Designing a minibinder for a general secretion pathway domain protein

The target is a general secretion pathway domain protein from Eubacteriales, possibly a single domain of it: MQCKLHYLDRAEVGEYIKTHLAYAGADHDIFSDNAVDEIFKFSSGAARMVNKVCTHCLIYGAQNNRNIIDDHMVKFVVQGELS

The starting binder is: QKENEKIEFKIIAIYLALSDQNDPEGIKKFKKLLKELKSEDGGINPRAIKELNKMFKKIIKKLKKQ

This is the structural model for those sequences.
Amino acid sequence: MQCKLHYLDRAEVGEYIKTHLAYAGADHDIFSDNAVDEIFKFSSGAARMVNKVCTHCLIYGAQNNRNIIDDHMVKFVVQGELS
Amino acid sequence: QKENEKIEFKIIAIYLALSDQNDPEGIKKFKKLLKELKSEDGGINPRAIKELNKMFKKIIKKLKKQ
Repeated sequence: MQCKLHYLDRAEVGEYIKTHLAYAGADHDIFSDNAVDEIFKFSSGAARMVNKVCTHCLIYGAQNNRNIIDDHMVKFVVQGELS
Repeated sequence: QKENEKIEFKIIAIYLALSDQNDPEGIKKFKKLLKELKSEDGGINPRAIKELNKMFKKIIKKLKKQ
């Protein structure tokens, strides 16, 4: 099924990430505010790209024993995995 | 406690990847696995963790092909 292709604004990206993490049982803010800013900058609010960046960051965090993803990690993931 | 954080990140990553694939059968199978992760005695089911790690590795492999 083709999803509606809408661009999310910065606030909607933040809520999208928060909602999915809360659904999965997160008990803290896994992505810092600065991380969300970087995700928004790279994705331009495209939900598919937000999803992709978040997924790669979570894989990185799981493999490197991280419990918070900051803007430096987002930049690293974007440059290494998505460029 | 750190192991729970790793499991949490894996769960979220799998969920996001399956949502992006628009794969309702994969999501259904994943939700069933999540229910099995919590054993009835409050511990974490090691068989379900093994299956979770298999899903996690598959997601990583698929993402590297993209």

Every structure here, and every gain, loss or neutral effect, is a computational estimate rather than a measurement.

Mutant 1. The binder takes lysine in place of Glu8, leucine in place of Asp20 and glutamate in place of Lys31. Glu8 hydrogen-bonds to the backbone of target Asp27, despite their like charges; Asp20 grazes target Arg48 and Asn51, and Lys31 grazes Tyr23. Versus the starting design, this mutant is predicted to bind worse. No reliable pose emerges, so the cause is unclear.

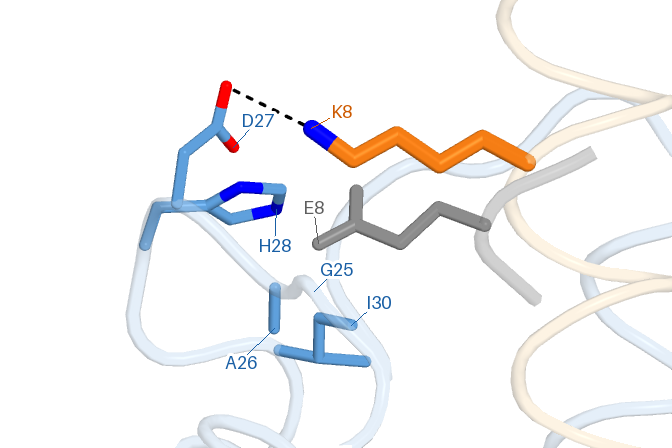
Lysine (orange) in place of Glu8 (gray), with target residues Gly25 to His28 and Ile30 (blue). Only one of the repeated predictions is pictured each time, with dashes for its possible hydrogen bonds; only those that persist from model to model count as bonds in the text.

Mutant 2. Aspartate goes in place of Phe9 and tyrosine in place of Asp20. Phe9 sits among target Ile30, Leu58, Gly61, Ala62, Arg66, Asn67 and Ile69. I read the prediction as a large loss for binding. The pose is uncertain, but burying a charge in that largely hydrophobic pocket would plausibly be costly.

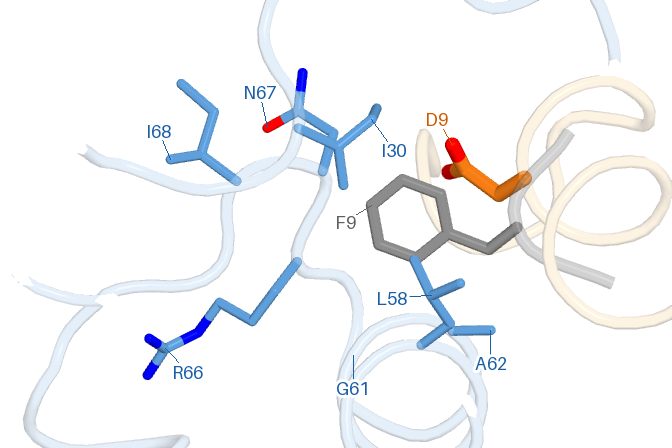
Aspartate in place of Phe9, with target Ile30, Leu58 and Ala62.

Mutant 3. Here leucine is in place of Lys6, which hydrogen-bonds to target Asn65, and tryptophan in place of Tyr15, which rests on target Tyr23. This form is predicted to grip less tightly. Leucine cannot make that side-chain bond, though without a dependable pose neither mutation can be blamed.

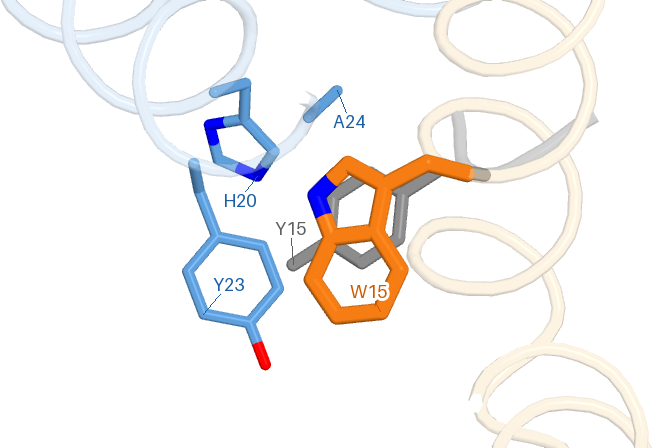
Tryptophan in place of Tyr15, with target His20, Tyr23 and Ala24.

Mutant 4. Histidine goes in place of Tyr15, the partner of target Tyr23, and phenylalanine in place of Leu16, which contacts target His20, Asn51 and Cys54. The model estimates a large boost in binding, making this the current lead. His15 keeps Tyr23 and hydrogen-bonds to target His20, while Phe16 also reaches target Tyr16, Ile17 and Leu58. The added bond and fuller packing between the target's helices may both contribute.

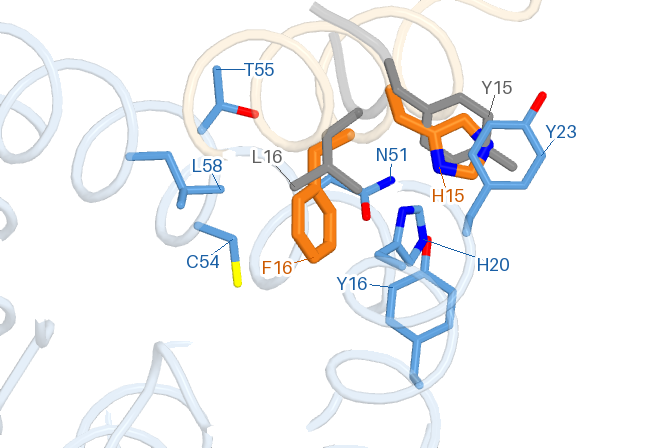
Histidine in place of Tyr15 and phenylalanine in place of Leu16, with target His20, Tyr23, Cys54 and Leu58.

Mutant 5. This has methionine in place of Lys10 and leucine in place of Lys31, lysines that only brush target Ala62 and Tyr23, respectively. Versus the current lead, it is predicted to bind worse. Neither newcomer holds a steady contact, so the added hydrophobic surface seems to buy nothing.

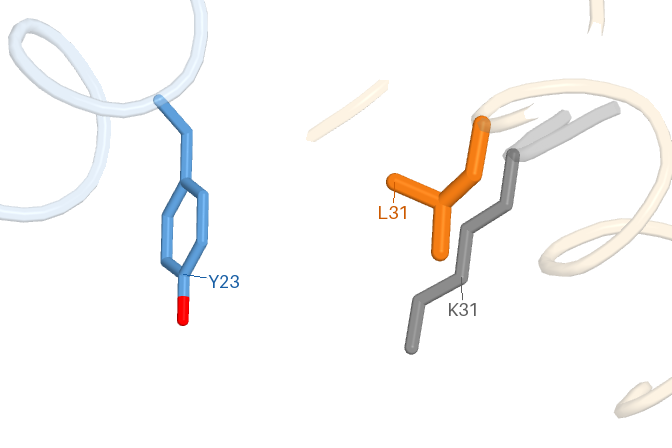
Leucine in place of Lys31, with target Tyr23.

Mutant 6. The mutations are serine in place of Ile11, alanine in place of Ile12, leucine in place of Ser19 and valine in place of Ile60. On the target, Ile11 touches Ala24; Ile12 touches His20, Leu21, Ala24 and Leu58; Ser19 skims Tyr16 and His20; and Ile60 meets Ile59. As I read the prediction, this is a gain, and it becomes the current lead. Ser11 hydrogen-bonds to the backbone of Ala24, Ala12 retains only Leu58, Leu19 lies against His20 and Asn51, and Val60 keeps Ile59. Smaller side chains may let the binder's first helix settle more comfortably.

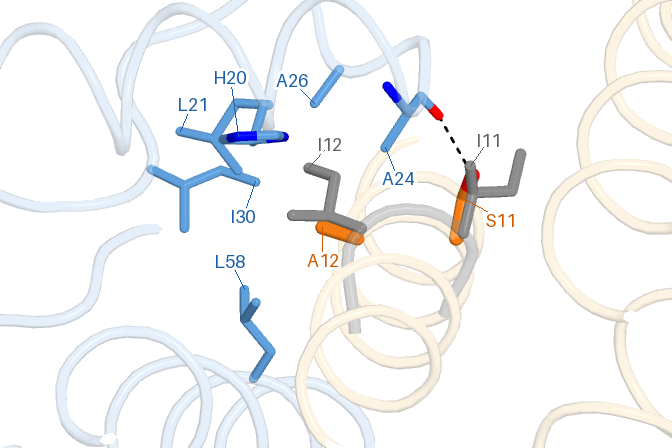
Serine in place of Ile11 and alanine in place of Ile12, with target Leu21, Ala24 and Leu58.

Mutant 7. Asparagine goes in place of Glu5, which leans on target Asn67, and aspartate in place of Leu34, which leans on target Ala24. The predicted grip is about as tight, so the current lead stays. Asn5 hydrogen-bonds to Asn67, Asp34 hardly reaches the target, and binder Ser11 loses its bond. These changes may cancel.

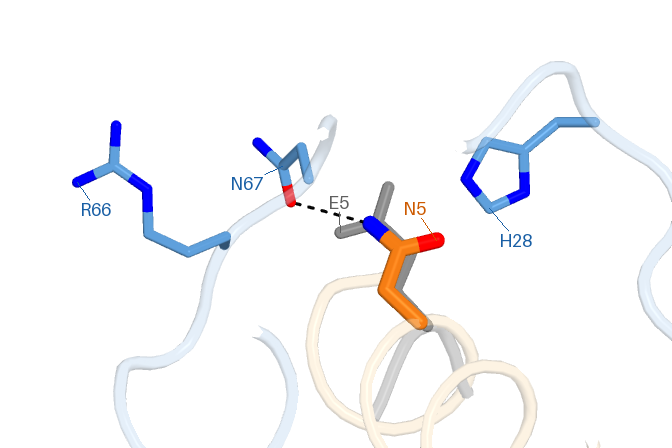
Asparagine in place of Glu5, with target His28, Arg66 and Asn67.

Mutant 8. Glutamine goes in place of Lys2, which has no lasting contact, and leucine in place of Glu8, which touches target Ala26 and hydrogen-bonds to His28 but lies near the acidic Asp27. The model estimates improved binding, and both mutations join the current lead. Gln2 merely grazes the target. Leu8 covers target Gly25, Ala26 and Ile30, while binder Glu5 takes over the His28 bond. Trading charge repulsion for hydrophobic packing is the likely benefit.

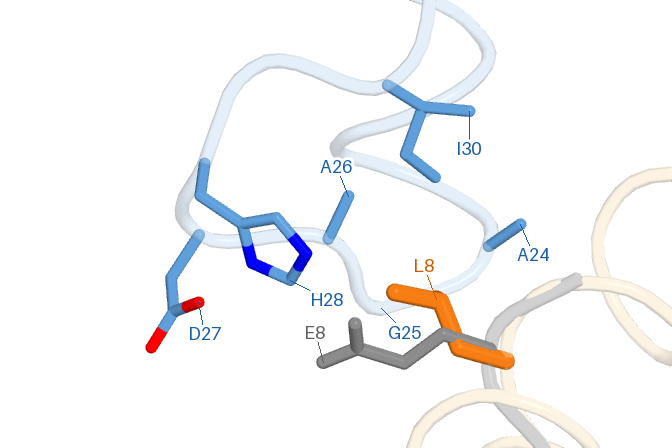
Leucine in place of Glu8, with target Gly25, Ala26, Asp27 and Ile30.

Mutant 9. Next come isoleucine in place of Leu8, which covers target Gly25, Ala26 and Ile30, and tyrosine in place of Leu19, which meets target His20 and Asn51. Versus the current lead, predicted binding is far worse. Ile8 misses Ile30 and Tyr19 finds no steady partner, suggesting that shape matters as well as hydrophobicity.

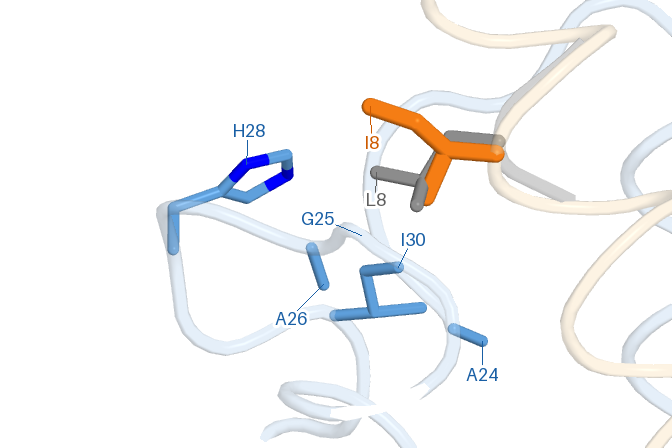
Isoleucine in place of Leu8, with target Gly25, Ala26 and Ile30.

Mutant 10. The binder takes glutamate in place of Pro24, leucine in place of Ile59 and isoleucine in place of Val60. Pro24 has no steady contact, binder Ile59 skims target Thr55 and Ile59, and Val60 rests on target Ile59. To my eye the prediction is a gain, and this becomes the current lead. Leu59 now packs against both target residues, Ile60 keeps the existing contact, and Glu24 stays clear. Binder Asp20 also forms a salt bridge with target Arg48. A snugger third helix may help, though no mutation is isolated.

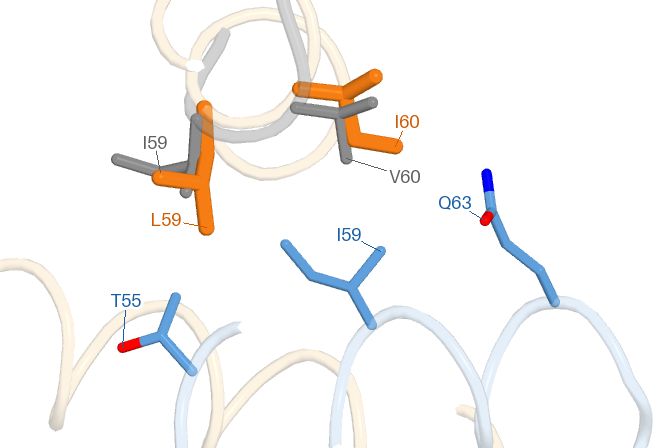
Leucine in place of Ile59 and isoleucine in place of Val60, with target Thr55, Ile59 and Gln63.

Mutant 11. Proline goes in place of His15, which bonds to target His20, and leucine in place of Lys31; both old residues touch target Tyr23. This form is predicted to grip far less tightly. Leu31 keeps Tyr23, but Pro15 loses its hold on the target. Proline lacks a backbone NH and probably distorts the helix too.

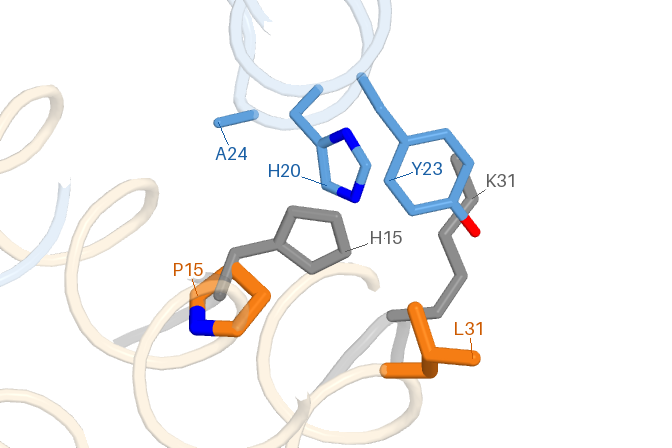
Proline in place of His15 and leucine in place of Lys31, with target His20 and Tyr23.

Mutant 12. This has tyrosine in place of Lys6, phenylalanine in place of Ala13, histidine in place of Leu19 and tryptophan in place of Lys31. Lys6 contacts target Ala62 and Asn65; the others touch target Leu58, His20 and Tyr23, respectively. The model estimates sharply diminished binding. No trustworthy pose results, so crowding by the new rings is only a guess.

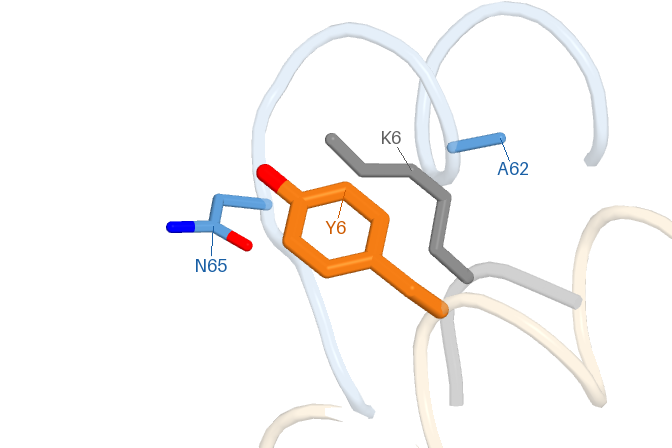
Tyrosine in place of Lys6, with target Ala62 and Asn65.

Mutant 13. Alanine goes in place of Ser11, isoleucine in place of Leu34 and lysine in place of Asn45. Ser11 now just brushes target Ala24, Leu34 touches Tyr23 and Ala24, and Asn45 has no steady partner. Versus the current lead, which stays, it is predicted to bind about equally well. Ala11 still brushes Ala24, Ile34 keeps only Ala24, and Lys45 stays free, suggesting tolerant positions.

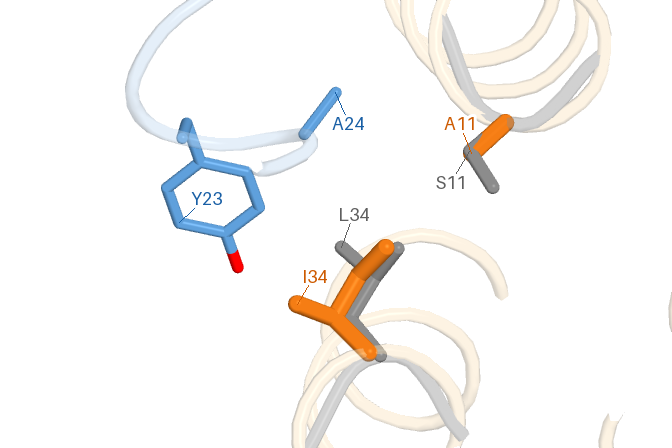
Alanine in place of Ser11 and isoleucine in place of Leu34, with target Tyr23 and Ala24.

Mutant 14. Here are glutamine in place of Leu8, tyrosine in place of Phe9, methionine in place of Ser11 and phenylalanine in place of Ile27. On the target, Leu8 covers the Gly25 loop, Phe9 fills the pocket by Leu58, Ser11 skims Ala24 and Ile27 touches Tyr23. I read the prediction as a loss. Gln8 bonds to target Asp27 and Tyr9 to the backbone of Arg66, Asn67 and Ile68; Met11 changes little, and Phe27 leaves Tyr23. The new hydrogen bonds may not repay the lost packing and displaced water.

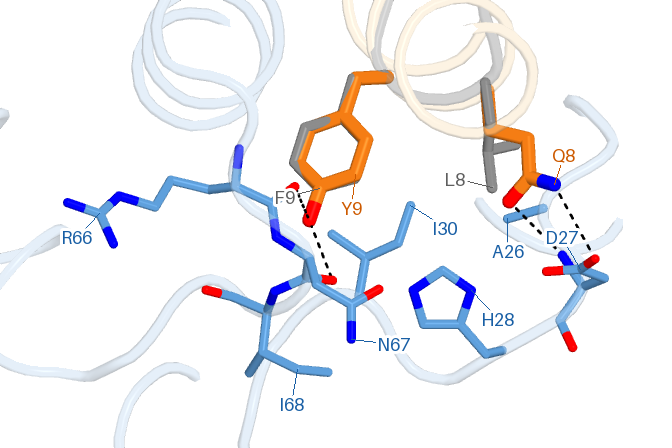
Glutamine in place of Leu8 and tyrosine in place of Phe9, with target Asp27 and Arg66 to Ile68.

Mutant 15. The binder takes tryptophan in place of Phe9, threonine in place of Ile27, tyrosine in place of Leu34 and valine in place of Leu59. Phe9 occupies its pocket, Ile27 and Leu34 share target Tyr23, and Leu59 meets target Thr55 and Ile59. The predicted grip is much weaker. Trp9 keeps the pocket contacts and adds Ile68, but Thr27 and Tyr34 miss Tyr23 and Val59 scarcely reaches its partners. Those losses, or a strained pocket, could be responsible.

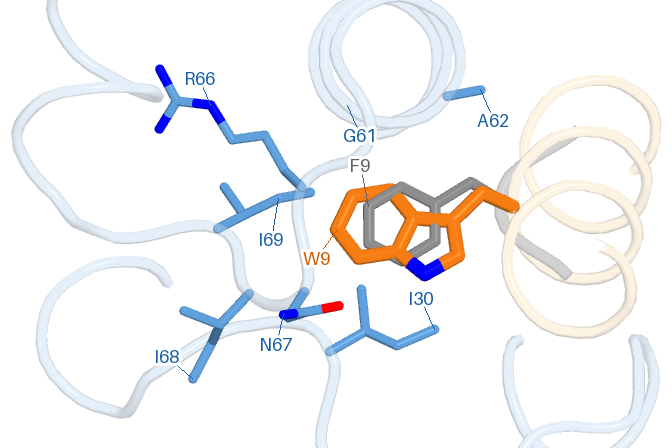
Tryptophan in place of Phe9, with target Ile30, Ala62 and Arg66 to Ile69.

Mutant 16. Alanine goes in place of Ser11, which grazes target Ala24, and lysine in place of Gly43, a loop residue without steady contacts. The model estimates essentially unchanged binding, and the current lead stays. The contacts are unchanged too, probably because neither position carries much of the interface.

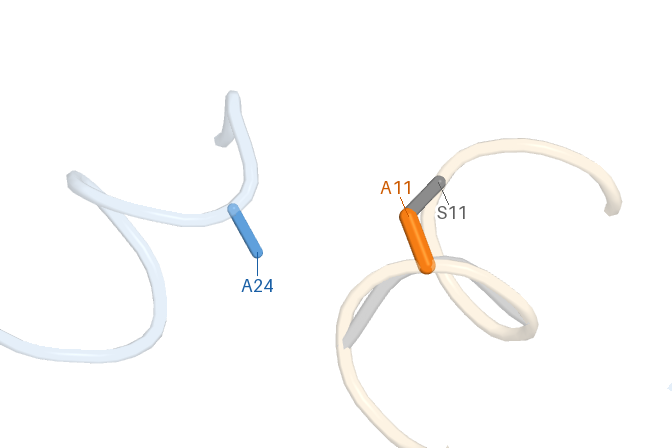
Alanine in place of Ser11, with target Ala24.

Mutant 17. Phenylalanine goes in place of Lys6, which touches target Ala62 and bonds to Asn65, and valine in place of Leu19, which rests on target His20. Versus the current lead, this is predicted to bind far worse. Both keep their neighbors, but the Asn65 bond disappears, as do binder contacts with target His28 and Thr55. The helix may have shifted, and valine is a poor helix former.

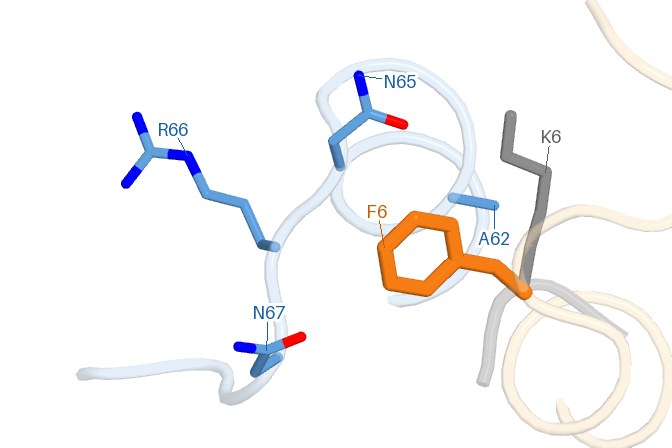
Phenylalanine in place of Lys6, with target Ala62 and Asn65.

Mutant 18. This has isoleucine in place of Leu34, which touches target Tyr23 and Ala24, and tyrosine in place of Lys62, which has no lasting contact. I read the prediction as a non-event, so the current lead stays. Ile34 again keeps only Ala24 and Tyr62 finds no partner, suggesting that Leu34's contact with Tyr23 is dispensable.

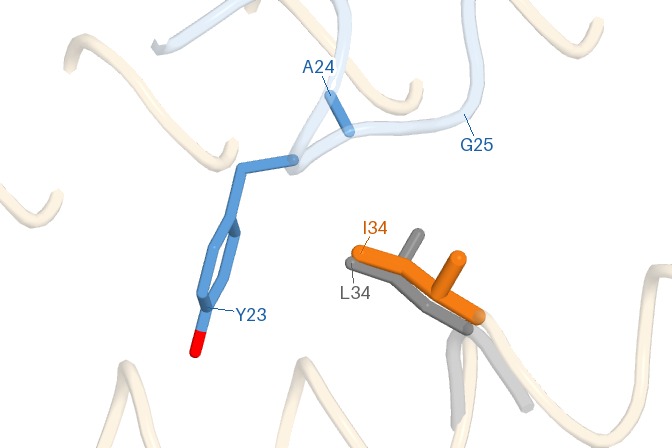
Isoleucine in place of Leu34, with target Tyr23, Ala24 and Gly25.

Mutant 19. The mutations are isoleucine in place of Leu8, glutamine in place of Phe9, valine in place of Ala12 and valine in place of Ile60. The old residues meet the target's Gly25 loop, pocket, Leu58 and Ile59, respectively. This form is predicted to grip less tightly. Ile8 retains only target Ala26, and Gln9 keeps Ala62 and bonds to the Arg66 backbone. Val12 adds target Leu21, Ala24 and Ile30, while Val60 moves to Gln63. The extra packing probably cannot make up for an underfilled pocket.

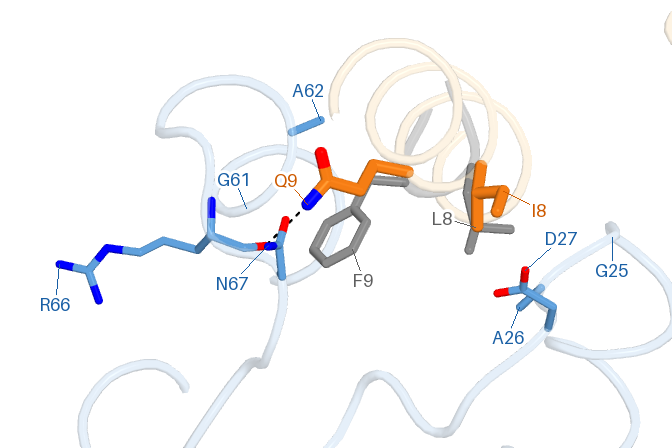
Isoleucine in place of Leu8 and glutamine in place of Phe9, with target Ala26, Ala62 and Arg66.

The best design overall is mutant 10, which builds on mutants 4, 6 and 8 and is predicted to bind far better than the start: QQENEKILFKSAAIHFALLDQNDEEGIKKFKKLLKELKSEDGGINPRAIKELNKMFKKLIKKLKKQ

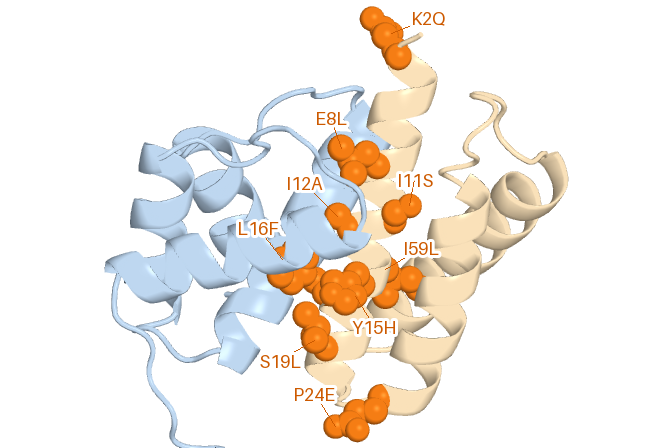
The final complex, with the target pale blue, the binder pale orange and side chains that differ from the start as orange spheres.

The predictions favor a first helix anchored by two phenylalanines: Phe9 in the target pocket lined by Ile30, Leu58, Ala62 and Ile69, and Phe16 among target His20, Leu21, Cys54 and Leu58. Around them, they favor leucine at binder position 8 against the Gly25 loop, small residues at 12 and 13 over target Leu58, and leucine at 19. The preferred polar pairings are binder His15 with target His20, Lys6 with Asn65, Glu5 with His28, and Asp20 with Arg48 and Lys52. Hydrophobic binder residues 56, 59, 60 and 63 cover the target helix bearing Thr55, His56 and Ile59, while binder Ile27 and Lys31 flank target Tyr23.

Binder positions 11, 34, 43, 45 and 62 appear tolerant. The predictions argue against replacing Phe9, Lys6 or Leu19, putting charge at position 8, or introducing proline at 15, though each of these was tried only alongside other mutations.